Interviewer: The target is a ribonuclease R winged-helix domain-containing protein from Pseudomonadota.

Target sequence: MGLAEHKREDRRLLILKALASENDYAISDMVIRSMLREYGHSESADTIRTDIAWLDEQGLVTSERVGVATVAIITDRGLDVANGHSIVPGVRRPRPGECNG

Starting minibinder: SHAEKLRKQLRAQNKIMRKLKRNGASREEVRRIMAGLYADGADFGDLPEEVKSLFKRYDISEDEFREFQSAFRDLIEALDQ

Folding the sequences together gives this model.
Amino acid sequence: MGLAEHKREDRRLLILKALASENDYAISDMVIRSMLREYGHSESADTIRTDIAWLDEQGLVTSERVGVATVAIITDRGLDVANGHSIVPGVRRPRPGECNG
Amino acid sequence: SHAEKLRKQLRAQNKIMRKLKRNGASREEVRRIMAGLYADGADFGDLPEEVKSLFKRYDISEDEFREFQSAFRDLIEALDQ
Repeated sequence: MGLAEHKREDRRLLILKALASENDYAISDMVIRSMLREYGHSESADTIRTDIAWLDEQGLVTSERVGVATVAIITDRGLDVANGHSIVPGVRRPRPGECNG
Repeated sequence: SHAEKLRKQLRAQNKIMRKLKRNGASREEVRRIMAGLYADGADFGDLPEEVKSLFKRYDISEDEFREFQSAFRDLIEALDQ
């Protein structure tokens, strides 16, 4: 597994964590992108949208185009992955102590 | 700072979303309201009448709409610098 794949898997976990903080309602790809920047990940808009589409395909989020935004909400399965209760290939596992909820 | 702008955006969004959750808005109603909030360059008066009716139904003021859009624009500008 290459470095680019590891970075992608890490980024996908961070997207799930961002959505977990707002799991009752959808948040936009642009707000997700901003949250990832605060986590130290400055990603392009296209990269974030591609990751959201992939997570949707895996059943970890639901997403749809709403105006100029792609809005996403985390699923119950996505919450399990974000909290380390389930493992999905393509998403980095949270480390011990990383999951506080 | 970028962190301050993100916090401002999240507060503006959460103020609106709490009203929707508290009052039992359906997923479709939430989606239509979100489409109005994320409308590119729209003034409140330019929103579809159905969206404006939903804003009224859920007590989302024109000031709250403007606050959301201002915070969102500021965040996007900071994000692309």

Designer: All structures and binding changes here are computational predictions, not experimental observations.

Interviewer: The first candidate changes the binder's H to W at position 2 and Q to M at position 13. What happens?

Designer: Predicted binding is far weaker. In helix 1, H2 lies against target S34, R37 and E38, hydrogen-bonding to S34 and E38, while Q13 grazes target A26 and I27. The mutant has no reliable placement on the target, so I can't trace the loss to either mutation.

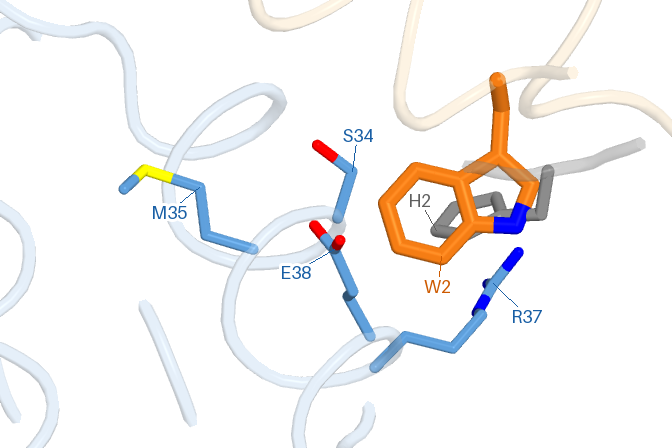
H to W at position 2 near target S34, R37 and E38, with the old side chain gray, the new one orange and target residues blue. In every panel, a dashed line is a polar contact in that particular model; the discussion ignores those that don't recur across predictions.

Interviewer: What about D to I at position 40 with L to A at position 75?

Designer: That also underperforms badly in silico. Originally, loop residue D40 rests on target V68, and L75 in helix 4 covers target S34. Alanine may be too short for that job, but the modelled complex is too uncertain to tell.

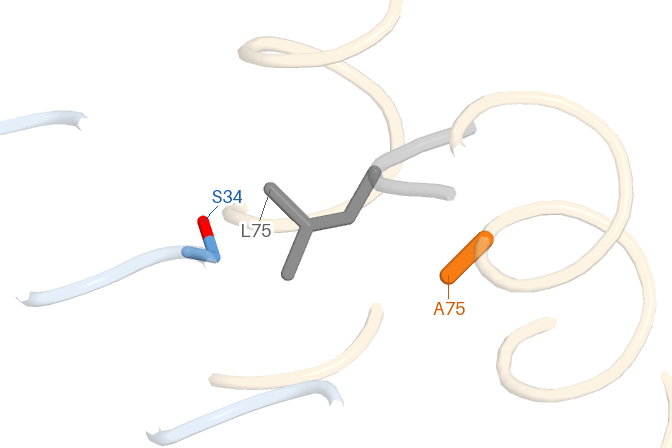
L to A at position 75, beside target S34.

Interviewer: And A to P at position 35 with A to G at position 78?

Designer: Predicted binding is essentially unchanged. In helix 2, A35 only brushes target V66, whereas proline settles against target V71. In helix 4, glycine loses alanine's backbone hydrogen bond to target R37. Gain and loss may cancel, and the starting design remains the current lead.

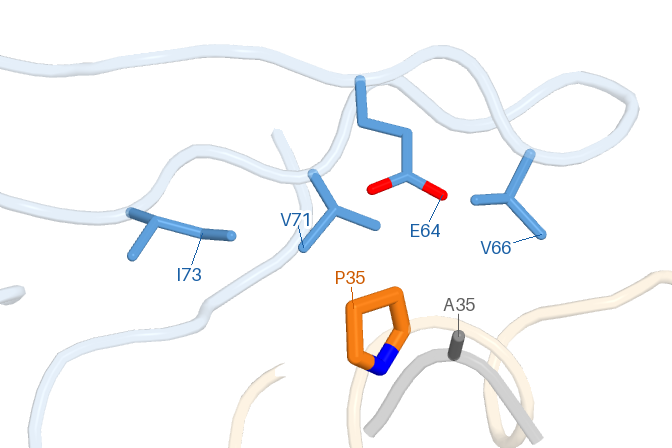
A to P at position 35 near target V66 and V71, with the old binder overlaid on the new pose.

Interviewer: How does H to E at position 2 fare?

Designer: It is predicted to bind more weakly. Glutamate keeps the hydrogen bond to target S34 and forms a salt bridge with R37, but gives up histidine's packing against S34 and its contact with E38. Losing the ring, or bringing negative charge near target E38, probably outweighs the new bridge.

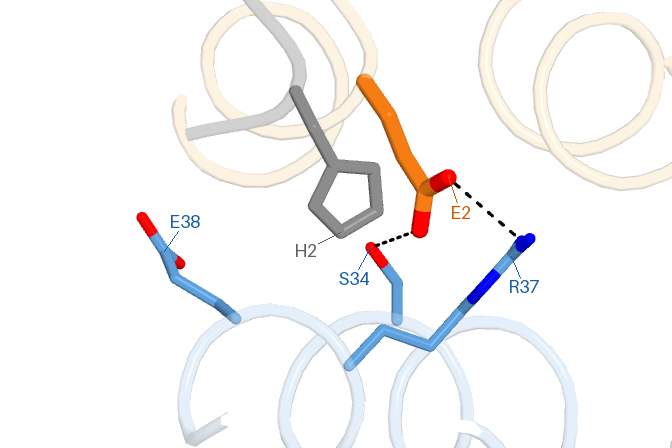
H to E at position 2, with target S34, R37 and E38.

Interviewer: What does Y to W at position 38 do?

Designer: The modelled interface deteriorates. This helix 2 tyrosine sits against target S28, A69 and V71. Tryptophan retains those partners and adds V66, so the contacts don't explain the loss. Its larger ring may simply fit less comfortably.

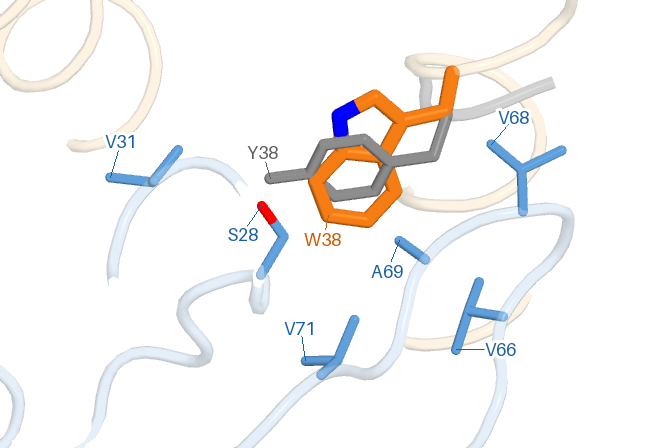
Y to W at position 38, among target S28, V66, A69 and V71.

Interviewer: And L to Y at position 6 with D to V at position 40?

Designer: The pair is predicted to diminish binding greatly. L6 nestles against S34, M35 and E38 on the target's helix. Tyrosine keeps M35 but trades the others for V31, while V40 hardly reaches target V68, which aspartate lay against. The helical surface may suit leucine better, though neither mutation is isolated.

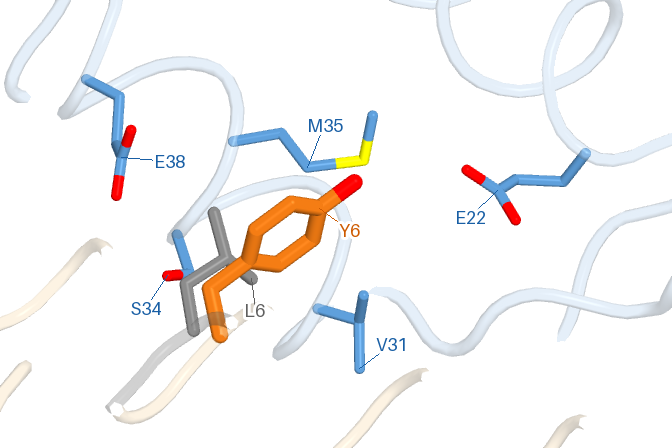
L to Y at position 6, with target V31, S34, M35 and E38.

Interviewer: What comes of L to E at position 75?

Designer: Predicted binding is weaker. Glutamate still lies against target S34 and even adds a hydrogen bond to it. Stripping water from a charged group is costly, and that bond may not repay the cost.

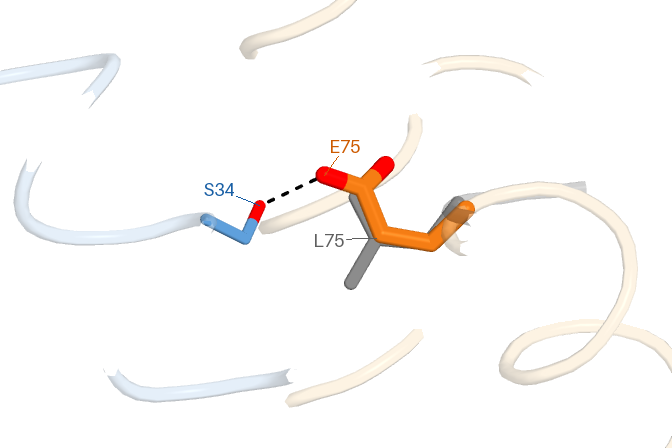
L to E at position 75, beside target S34.

Interviewer: Suppose L to E at position 75 comes with A to R at position 3?

Designer: This candidate underperforms the current lead in silico too. R3 preserves alanine's backbone hydrogen bond to target E38 and adds packing and a salt bridge there. E75 again bonds to target S34. Arginine's extra contacts apparently cannot make up for replacing the leucine.

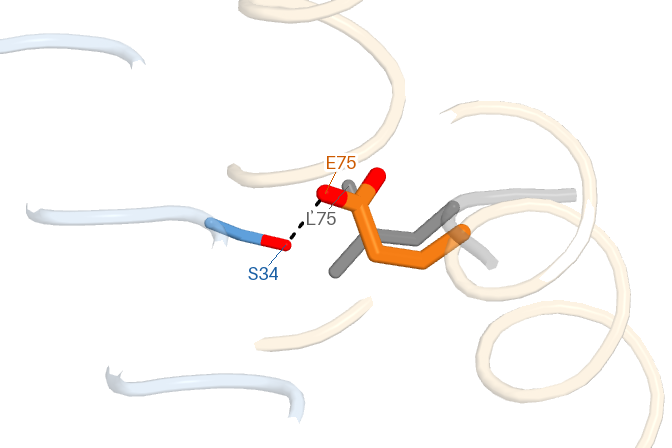
L to E at position 75 in the paired candidate, with target S34.

Interviewer: How about N to R at position 14?

Designer: It is predicted to bind more tightly and becomes the current lead. From helix 1, asparagine scarcely reaches target E22, while the longer, positively charged arginine forms a salt bridge with it. Reach and complementary charge plausibly explain the gain. Elsewhere, binder F72 picks up contact with target V68.

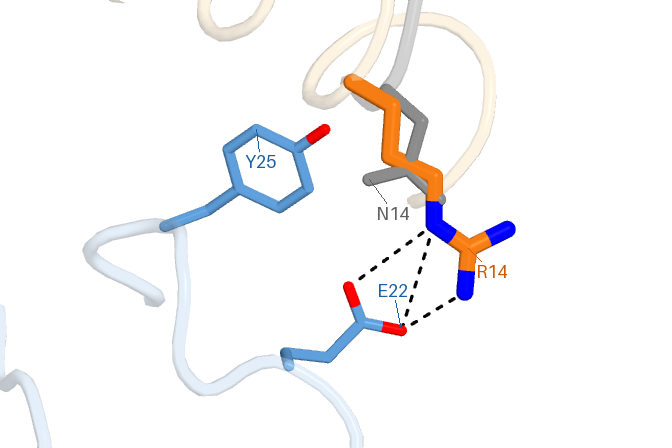
N to R at position 14, with target E22 and Y25.

Interviewer: With R14 in place, what does Q to S at position 13 do?

Designer: Predicted binding holds level, so the mutation isn't kept. In the current lead, Q13 hydrogen-bonds to the backbone of target A26. The shorter serine has no lasting target contact, which suggests that bond is dispensable.

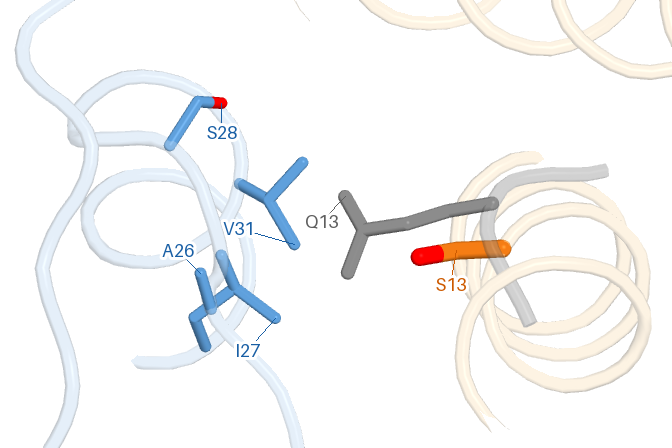
Q to S at position 13, near target A26, I27 and V31.

Interviewer: And L to Q at position 79 with Q to I at position 81?

Designer: The candidate performs about the same in silico, and the current lead stays. L79 lies against target M30, R33 and S34. Glutamine gives up M30 but hydrogen-bonds to S34, perhaps an even trade. At the binder's tip, neither residue at position 81 engages the target consistently.

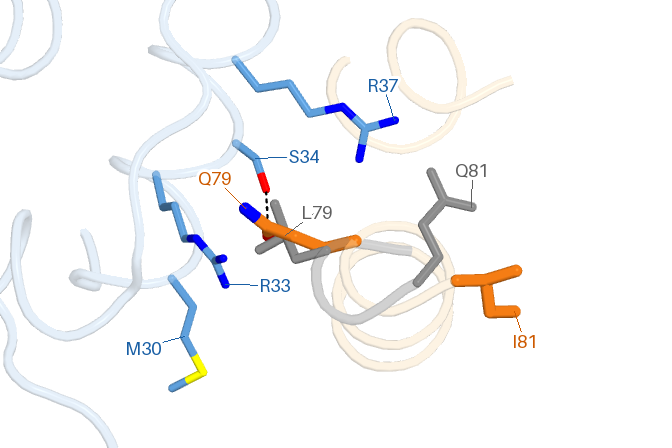
L to Q at position 79 and Q to I at position 81, with target M30, R33 and S34.

Interviewer: What about Q to S at position 9 with Y to L at position 38?

Designer: There is little change in predicted binding, and neither is carried forward. Position 9 skims target V31 either way. Leucine loses tyrosine's contact with target S28 and only grazes V66, A69 and V71. The contacts don't make clear why that looser packing is tolerated.

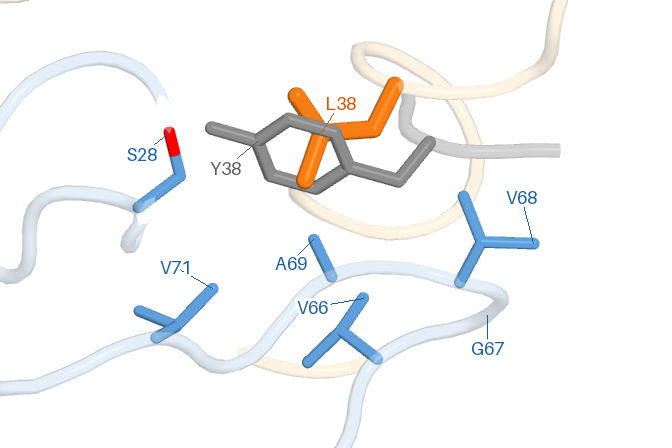
Y to L at position 38, among target S28, V66, A69 and V71.

Interviewer: How do H to F at position 2 and M to Q at position 17 fare together?

Designer: The modelled interface improves, making this the current lead. Phenylalanine covers target S34, R37 and E38 without histidine's hydrogen bonds, so ring packing may matter more than polarity there. Further along helix 1, Q17 maintains methionine's contact with target Y25, and its amide adds a hydrogen bond to the backbone of target A26. Either mutation, or both, could be responsible.

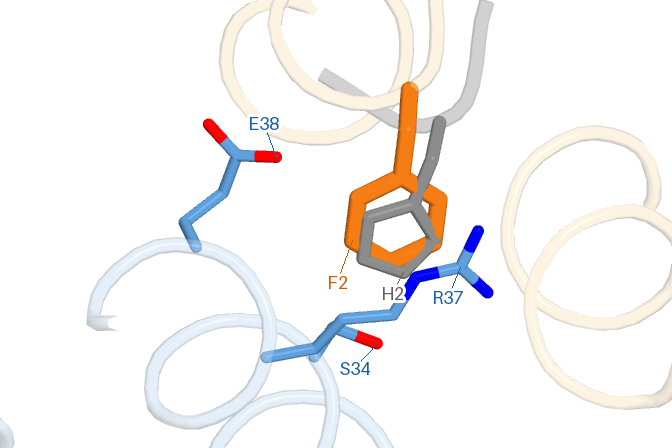
H to F at position 2, with target S34, R37 and E38.

Interviewer: From there, what about F to E at position 2 with V to R at position 30?

Designer: Together they are predicted to diminish binding. Glutamate again bonds to target S34 and R37 but sacrifices the ring's packing on S34 and E38. In helix 2, R30 reaches target Y25, where valine had no stable partner. The earlier glutamate result makes position 2 the likelier cause.

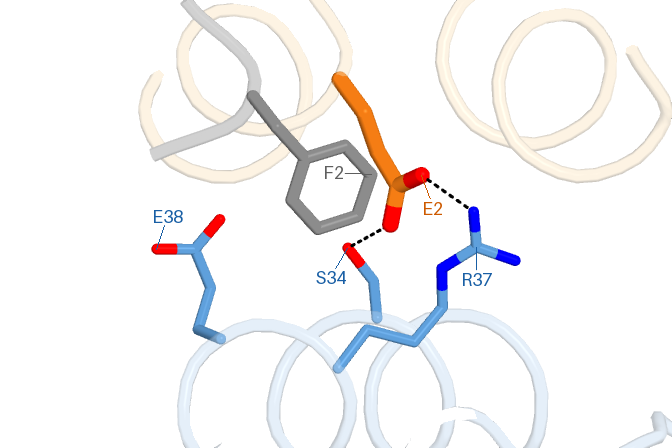
F to E at position 2, with target S34, R37 and E38.

Interviewer: And A to L at position 12 with Q to S at position 13?

Designer: This candidate outperforms the current lead in silico and replaces it. Direct contacts don't explain why: position 12 has no persistent target partner before or after, and position 13 stays at the fringe of target A26 and I27. However, binder L10 now meets target E22, binder Q17 packs against target A26, and binder R18 hydrogen-bonds to target Y25. The pair may let helix 1 settle differently.

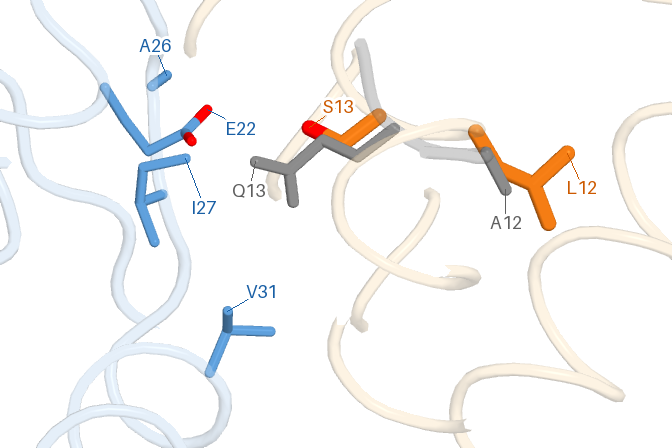
A to L at position 12 and Q to S at position 13, near target E22, A26, I27 and V31.

Interviewer: What happens with V to R at position 30 and D to L at position 40?

Designer: Predicted binding stays about level, so the current lead stands. Unlike valine, R30 engages target D24, through a salt bridge and a hydrogen bond to its backbone. L40 loses aspartate's faint contact with target V68. Meanwhile, binder K21 loses its own hydrogen bond to that backbone and binder R18 leaves target Y25, so the new contacts may merely replace old ones.

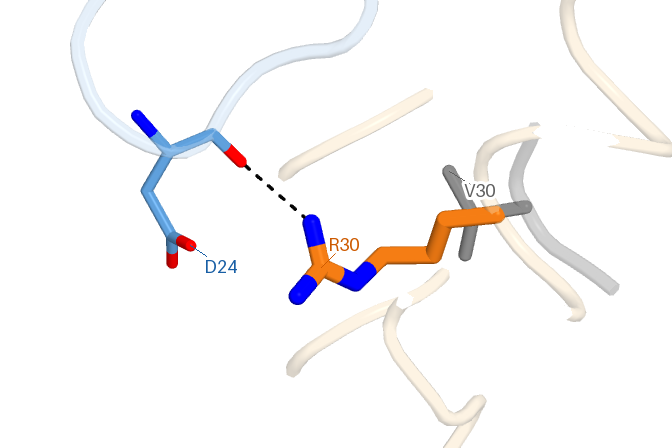
V to R at position 30, beside target D24.

Interviewer: And F to M at position 2 with R to G at position 14?

Designer: That candidate is predicted to bind more weakly. Methionine retains target R37 and E38 but misses S34. Glycine removes the salt bridge to target E22 and most of the contact with Y25, and it may also loosen the helix. Both mutations could contribute.

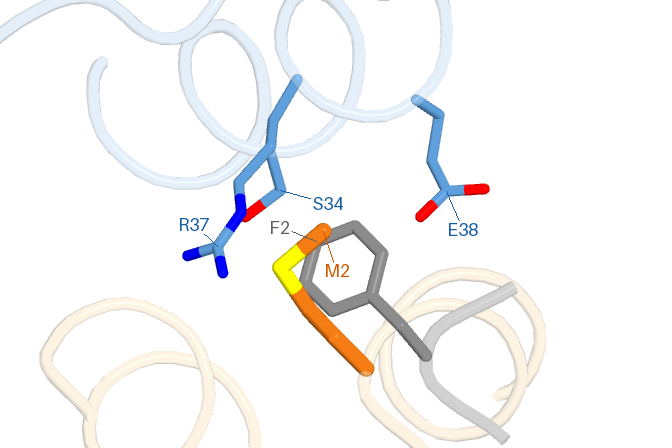
F to M at position 2, with target S34, R37 and E38.

Interviewer: Which design comes out best overall?

Designer: The one carrying H to F at position 2, A to L at position 12, Q to S at position 13, N to R at position 14 and M to Q at position 17, all in helix 1. Its predicted binding is far stronger than the starting design's, and its interface is modelled with confidence.

Final sequence: SFAEKLRKQLRLSRKIQRKLKRNGASREEVRRIMAGLYADGADFGDLPEEVKSLFKRYDISEDEFREFQSAFRDLIEALDQ

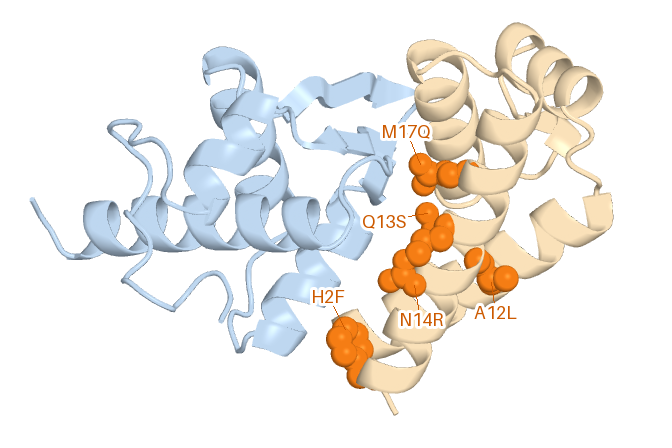
The final complex, with the target pale blue, the binder pale orange and side chains that differ from the start as orange spheres.

Interviewer: So what does this target want from a binder?

Designer: The predictions favor nonpolar cover for the target's helix around S34: a phenyl ring at binder position 2 and leucines at 6 and 75. Nearby, binder F72 and I76 cover target M30, and binder D80 pairs with target R33, though none of these is varied.

Along the target's acidic loop, they favor a long, positive side chain at binder position 14 to reach target E22, the only gain isolated by a single mutation. The best model also has an amide at 17 bonding to target A26's backbone, with binder R18 on target Y25 and binder K21 and R27 at target D24. From helix 2, R31 and R32 pair with target E64, and Y38 covers target S28, V31 and V71.

The predictions argue against glutamate at binder positions 2 and 75 and tryptophan at 38, even though each makes new contacts. Tryptophan or methionine at 2, tyrosine at 6, glycine at 14 and alanine at 75 also look unfavorable, with less certainty because each comes with another mutation.